The starting design was a nanobody modelled against the acyl carrier protein of Azohydromonas lata, sitting on a mostly helical face of this target.

Target sequence: MSSAGMQSCGHNEDGVEAGVEEIFREVLMAPALTLEPQMVTGDHERWDSMANVEILLACEARWGIEFRFAEIDAIRSVGDLVRAIRMARSRR

Starting nanobody sequence: QVQLVESGGGSVQAGGSLRLSCAASGYTFSSNVMAWFRQAPGKGDERVAVILISRGITNYADSVKGRFTISQDNAKNTVYLQMNSLKPEDTALYYCASYRPLPDFRFDKNWGQGTQVTVSS

A model of the two together, with the target as the first chain:
């Protein structure tokens, strides 16, 4: 339980990094997975092009955002995905 | 190549309903993302609904959430857009799109010709 004045987890306090890790764990069926910013498609055996679709859709649903194709084209790593989520949230 | 054919557009009074269809042909439907877009006169394109065919996962634009429903019939390689509680601002050319996933978050994209929806007040 959290109390008034407590911040959410994560260094940026917006919960994006933690939420992305939860999404990856669910989509990749990897509950012990710890994400690092430099990780890319293929760094996990279940992390393929279809997993990328599921990850993107789950991110859109979680934060109520819609990625533009130009933003998606700039994503290579987990860090890029986190940055894209933050950018899309700021456009709302 | 992928061909997308929309149908079901027309004119309806505000508060009414329409059901659009998008029939896909030319290759495997089951691995694709399918979406409905709309283009109103003088405005840019808006993605109103998206579905991942393999999992049935859906997302909607805030402007249509609760009123529109995307669904699929995989035996017919078809997606539908059920549009309820239509408003004049829903007037647009509605077209479907197919995205085939490629490596590194990229997509091979195809678009249909569109079907007109006109909602009168």
């Amino acid at each position: 339980m959290s109390s008034a004045g407590m911040q959410s987890c994560g260094h940026n306090e917006d919960g994006v990094e933690a939420g992305v890790e939860e999404i990856f764990r669910e989509v990749l069926m990897a509950p012990a997975l710890t994400l690092e910013p430099q990780m890319v498609t293929g760094d996990h055996e279940r992390w393929d092009s279809m997993a990328n679709v599921e990850i993107l859709l789950a991110c859109e649903a979680r934060w109520g955002i819609e990625f533009r194709f130009a933003e998606i084209d700039a994503i290579r790593s987990v860090g890029d995905l986190v940055r894209a989520i933050r950018m899309a949230r700021s456009r709302r | 190549q992928v061909q997308l054919v929309e149908s079901g557009g027309g004119s309806v009074q505000a508060g009414g309903s329409l059901r659009l269809s998008c029939a896909a042909s030319g290759y495997t439907f089951s691995s694709n993302v399918m979406a409905w877009f709309r283009q109103a006169p003088g405005k840019g394109d808006e993605r109103v609904a998206v579905i991942l065919i393999s999992r049935g996962i859906t997302n909607y634009a805030d402007s249509v959430k609760g009123r529109f429903t995307i669904s699929q019939d995989n035996a017919k390689n078809t997606v539908y857009l059920q549009m309820n509680s239509l408003k004049p601002e829903d007037t647009a050319l509605y077209y479907c799109a197919s995205y085939r996933p490629l490596p590194d978050f990229r997509f091979d994209k195809n678009w249909g010709q569109g079907t007109q929806v006109t909602v009168s007040s």

Residues are numbered sequentially along each chain, not by an antibody scheme. All structures and binding effects described here were predicted by computation, and none was measured in an experiment.

The nanobody's CDR2 gathered around target L57, using V50, L52, I57 and N59, while its R55 formed a salt bridge with target E54. From CDR3, P101, F105 and F107 covered a largely nonpolar patch that included target V53, L56, I72 and I75, and Y99 and K109 leaned on target F69. V33 in CDR1 met target V53, and framework R47 paired with target E60 and E66. Every replacement below was made in the nanobody, and each mutant was built on and compared with the baseline, the best design up to that point.

The first mutant, R106S, left computed binding about the same. The arginine had sat near target R76, placing two positive charges together, whereas the serine only grazed target D73. Removing that potential repulsion brought no clear benefit in this setting, and the starting design remained the baseline.

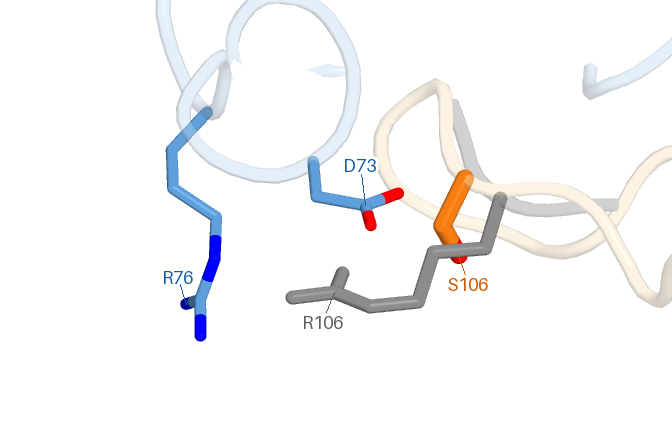
R106S near target D73 and R76, with the old side chain in gray, the new one in orange and target residues in blue. Each close-up shows one of several predicted models, with close polar atoms joined by dashes; the discussion ignores those that don't recur across predictions.

R55H was predicted to diminish binding. In CDR2, the arginine had both rested against target E54 and formed a salt bridge with it. Histidine is shorter and mostly uncharged at neutral pH, so it probably could not maintain that pairing, though the mutant's placement was too uncertain to tell. The arginine stayed.

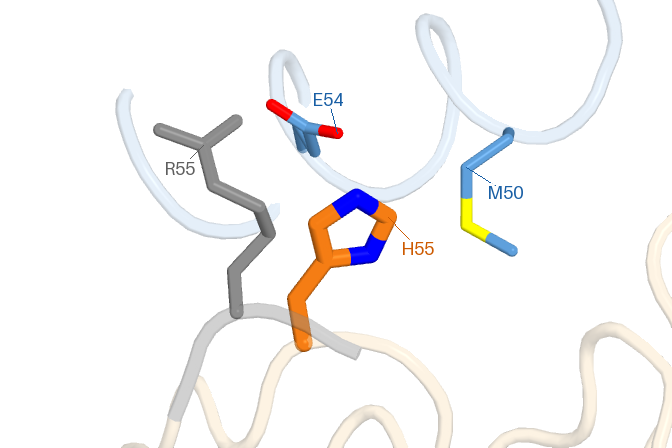
R55H with target M50 and E54.

With R55S+N59D+F105Q, computed binding went down sharply, and no reliable arrangement of the complex emerged. In the baseline, R55 had paired with target E54, N59 had hydrogen bonded to target E60 and the backbone of target L57, and F105 had lain against target N52, L56 and I75. The mutant removed a favorable charge, put an acid near a target acid and made a hydrophobic contact polar. Any of these could have contributed, and none was kept.

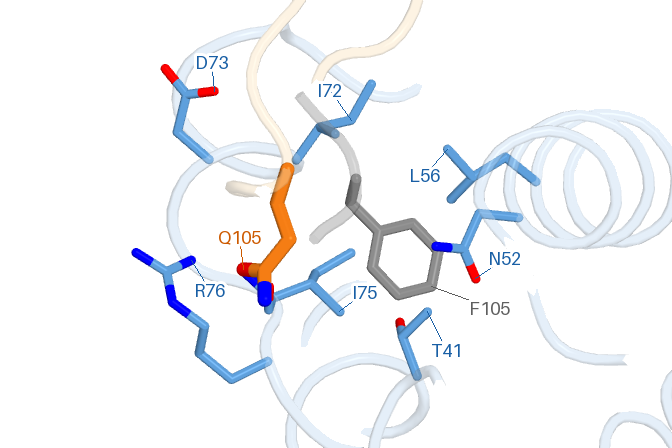
F105Q, with the mutant laid onto the earlier design's pose, among target T41, N52, L56, I72, D73, I75 and R76.

L52D+R106S+F107L was predicted to destabilize the complex greatly and was discarded. The nanobody's L52 had touched target V53, E54 and L57, and its F107 had covered target V53, L56 and I72. The new contacts could not be modelled with confidence. Since R106S alone had been neutral, suspicion fell on the other two replacements: aspartate brought a negative charge to a mostly nonpolar site beside target E54, and leucine offered less surface than the phenylalanine ring.

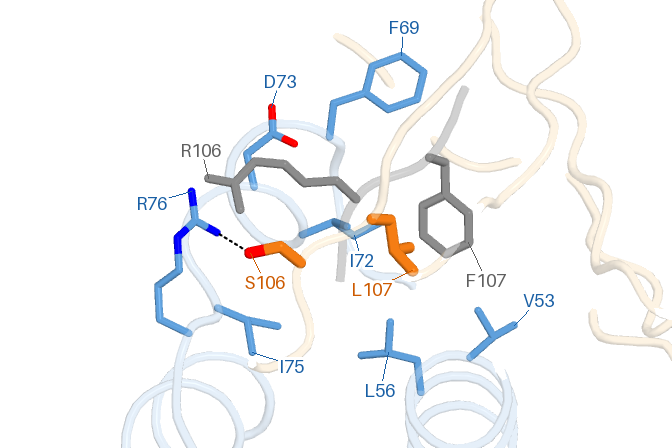
F107L and R106S with target V53, L56, F69, I72, D73, I75 and R76.

Computed binding went down with D104G. This CDR3 aspartate had only brushed target T41, N52, I75 and R76. The glycine made a backbone hydrogen bond to target N52, but over in CDR2 the nanobody's L52 lost its contact with target L57. That loss, or the extra flexibility of glycine, may have outweighed the new bond, and the baseline did not change.

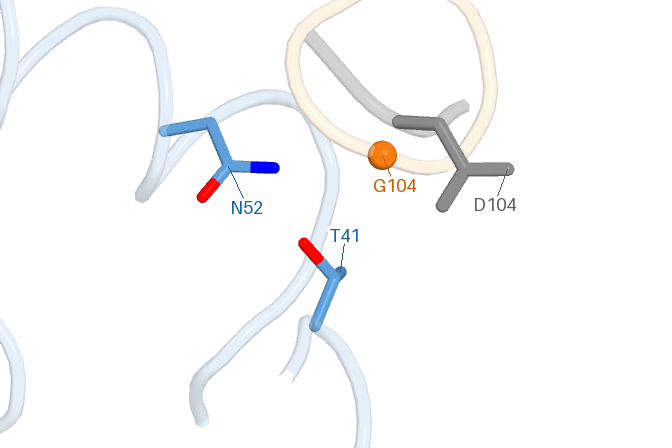
D104G beside target T41 and N52.

For S31R+R55Y+F107S, the prediction was greatly diminished binding, with no dependable docking position. S31 in CDR1 had hardly reached target M50, but the other two replacements removed the salt bridge to target E54 and the ring that covered target V53, L56 and I72. Those losses seemed the likelier causes, although the three effects could not be separated. The mutant was set aside.

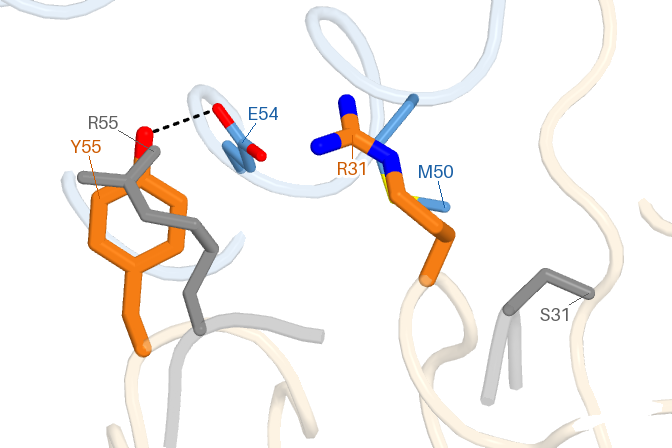
R55Y and S31R with target M50 and E54.

N59I was predicted to destabilize the complex. Isoleucine made a nonpolar contact with target L57, but it could not supply the asparagine's hydrogen bonds to that residue's backbone and to target E60. The nanobody's V50 and I57 also lost their hold on target L57. One new hydrophobic contact apparently did not repay these losses, so the asparagine was retained.

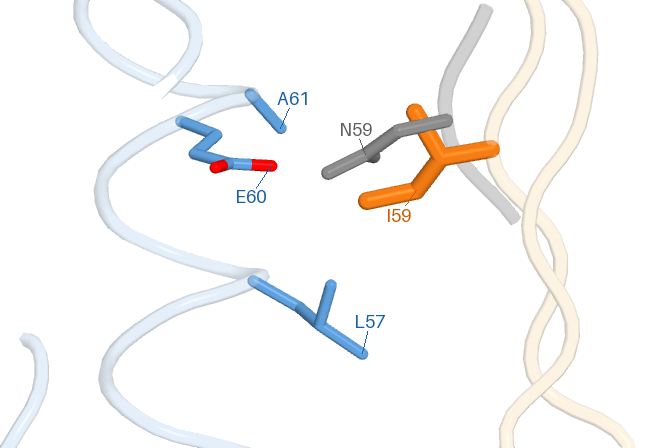
N59I next to target L57, E60 and A61.

V50D sent computed binding far down and was not carried forward. The valine had been part of the CDR2 cluster around target L57. The mutant gave no trustworthy structure, but a likely explanation is that a carboxylate pressed against a leucine gives up its surrounding water and finds no polar partner in return.

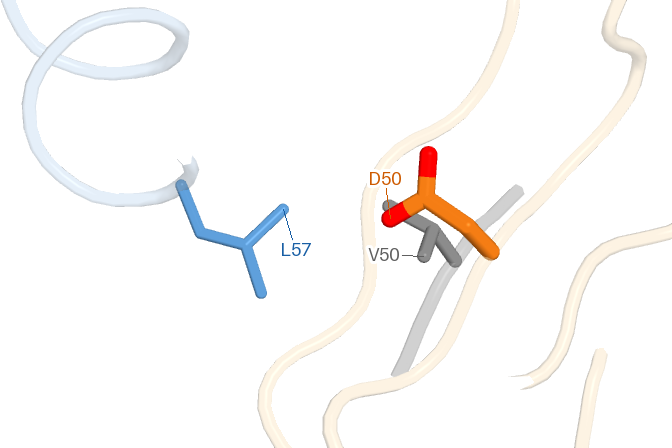
V50D and target L57.

A large drop in computed binding followed L52Y. The leucine had fitted against target V53, E54 and L57, while the tyrosine mutant could not be placed with any certainty. A rigid ring with a hydroxyl tip may have been too bulky for the space. Together with the earlier mutant containing aspartate here, this suggested a need for a nonpolar side chain of moderate size, and leucine stayed.

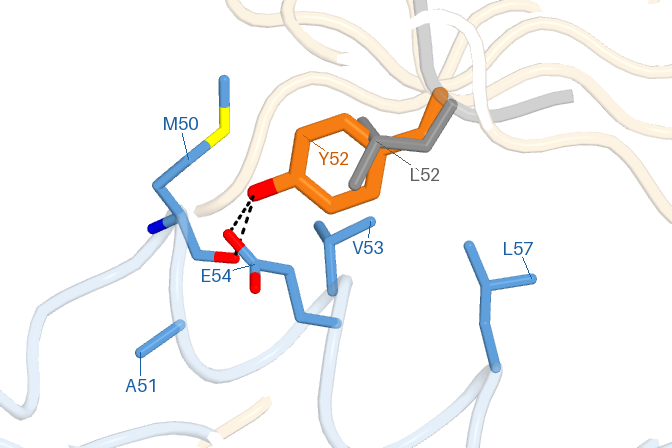
L52Y among target M50, A51, V53, E54 and L57.

S31D+D104G+F105W was predicted to boost binding greatly and became the new baseline. The nanobody's D31, like the serine before it, only skimmed target M50, and G104 again made a backbone hydrogen bond to target N52. W105 kept the phenylalanine's contacts with target N52, L56 and I75, extended them to target I55 and R76, and hydrogen bonded to target T41. Tryptophan has a broader ring system and an NH donor, which suit a nonpolar patch with a polar rim. That made it a plausible source of the gain, especially as D104G alone had been unfavorable, but this mutant did not isolate it.

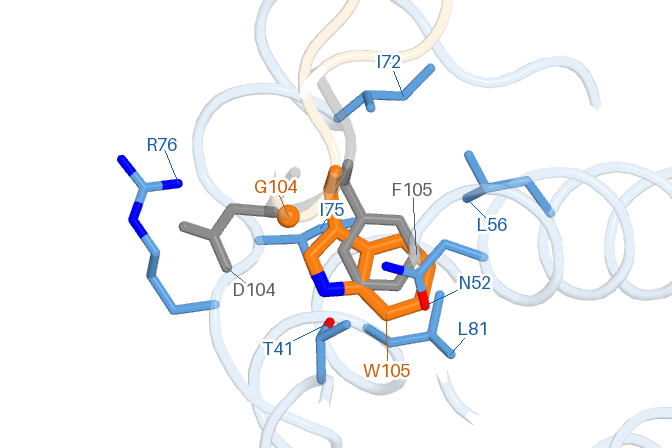
F105W and D104G with target T41, N52, L56, I72, I75, R76 and L81.

On this baseline, W105L was predicted to destabilize the complex severely, and the modelled pose became unreliable. Leucine is hydrophobic too, but it can neither span the surface from target I55 to R76 as the tryptophan had nor hydrogen bond to target T41. Nonpolar character alone appeared insufficient here, and tryptophan was kept.

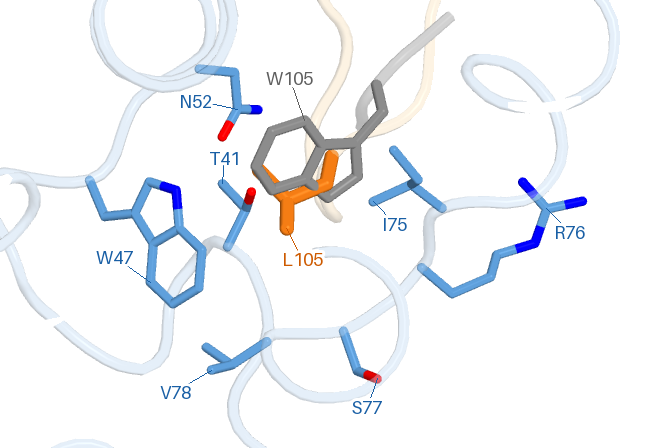
W105L with target T41, W47, N52, I75, R76, S77 and V78.

Computed binding went down steeply for L52E+P101E+K109M, which was dropped. In the baseline, L52 had touched target V53 and L57, P101 had rested on target M50 and V53, and K109 had lain against target F69 while forming a salt bridge with target D73. The mutant's own contacts were uncertain. It put two acids at hydrophobic contacts on an already acidic face and removed a complementary positive charge, so no single replacement could be blamed.

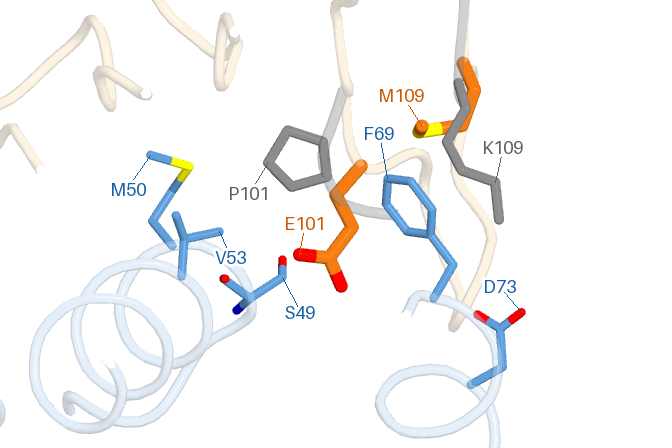
P101E and K109M, with the mutant laid onto the earlier design's pose, near target S49, M50, V53, F69 and D73.

R106S, tried on the baseline that contained W105, was predicted to stabilize the complex and was carried forward. Here the arginine had held no lasting contact with the target, whereas the serine hydrogen bonded to target D73. The nanobody's N59 also gained a contact with target A61. The same replacement had been neutral in the starting design, so the neighboring changes at positions 104 and 105 may have brought the short hydroxyl side chain within reach of its partner.

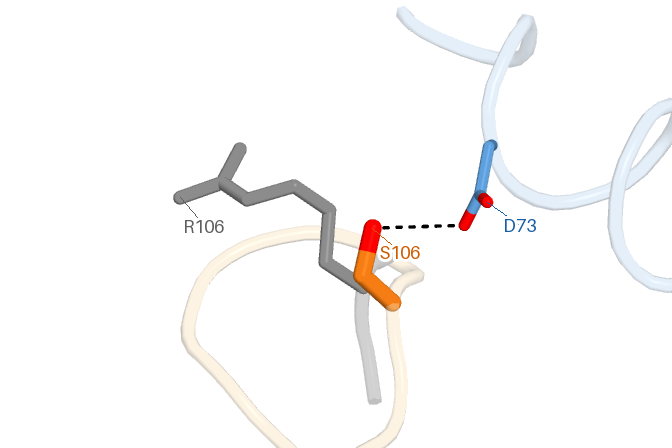
R106S beside target D73.

D108E made no appreciable difference to computed binding. Neither the aspartate nor the glutamate at this CDR3 position engaged the target consistently. Lengthening the side chain while preserving its charge seemed to matter little away from the contact surface, and the baseline kept aspartate.

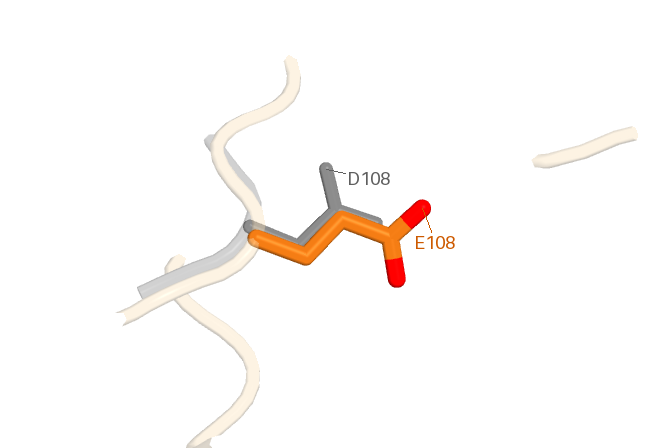
D108E, with no target residue close enough to be drawn.

With Y99L, computed binding went up, and this mutant became the baseline. Leucine touched target F69 just as tyrosine had, and the nanobody's framework residue F37 now reached that ring as well, while its N59 lost the contact with target A61. The smaller side chain may have let target F69 settle closer to the framework, improving the fit without adding bulk.

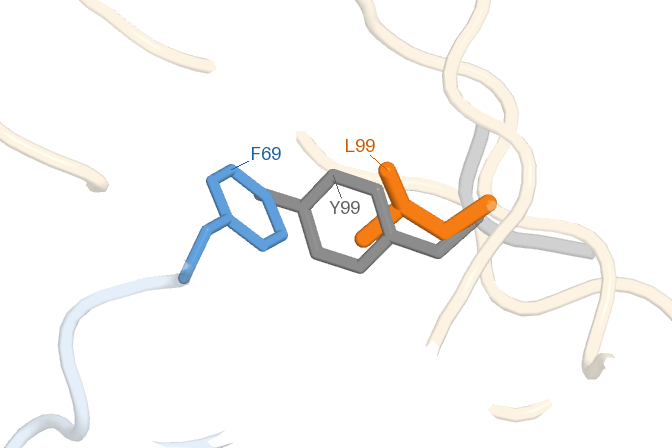
Y99L against target F69.

W105F, a return to the original residue, was predicted to diminish binding greatly. Phenylalanine kept the contacts with target N52, L56 and I75, but lost the hydrogen bond to target T41 and the baseline's contacts with target I55 and L81. Elsewhere, the nanobody's L52, I57 and P101 picked up contacts with target M50, E54 and S49, respectively, while its I57 and N59 let go of target L57, suggesting that the whole nanobody had shifted. This single replacement showed how much the predicted complex depended on the tryptophan, which was retained.

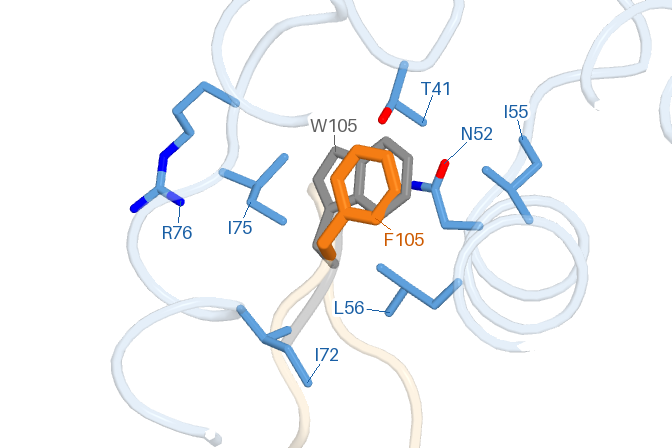
W105F with target T41, N52, I55, L56, I72, I75 and R76.

The best design overall carried S31D+Y99L+D104G+F105W+R106S. Its computed binding was far above that of the starting design, and its interface was modelled with confidence.

Final nanobody sequence: QVQLVESGGGSVQAGGSLRLSCAASGYTFSDNVMAWFRQAPGKGDERVAVILISRGITNYADSVKGRFTISQDNAKNTVYLQMNSLKPEDTALYYCASLRPLPGWSFDKNWGQGTQVTVSS

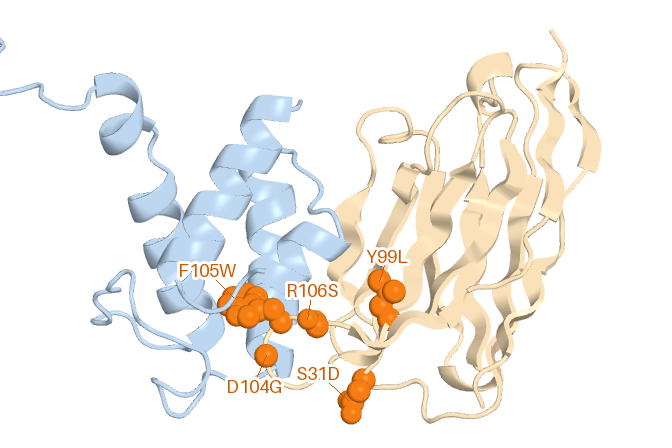
The whole final complex, with the target in pale blue, the nanobody in pale orange and the side chains that differ from the start as orange spheres.

For this target, the predictions favored a tryptophan at nanobody position 105, covering target N52, I55, L56, I75 and L81 and hydrogen bonding to target T41. Neither leucine nor phenylalanine could stand in for it. Alongside it, they favored serine at 106 facing target D73, and leucine over tyrosine at 99, where the nanobody's F37, K109 and W111 also surrounded target F69. The nanobody's P101 and F107 covered target V53 and its neighbors, although they were changed only in combination, and the separate value of its D31 and G104 in the final design remained unresolved.

In CDR2, the predictions favored compact nonpolar side chains at 50 and 52 against target L57, asparagine at 59 to hydrogen bond to that residue's backbone, and arginine at 55 to pair with target E54. They argued against acids at hydrophobic contacts, a bulky ring at nanobody position 52, and giving up a salt bridge or hydrogen bond at the edge of the nonpolar patch.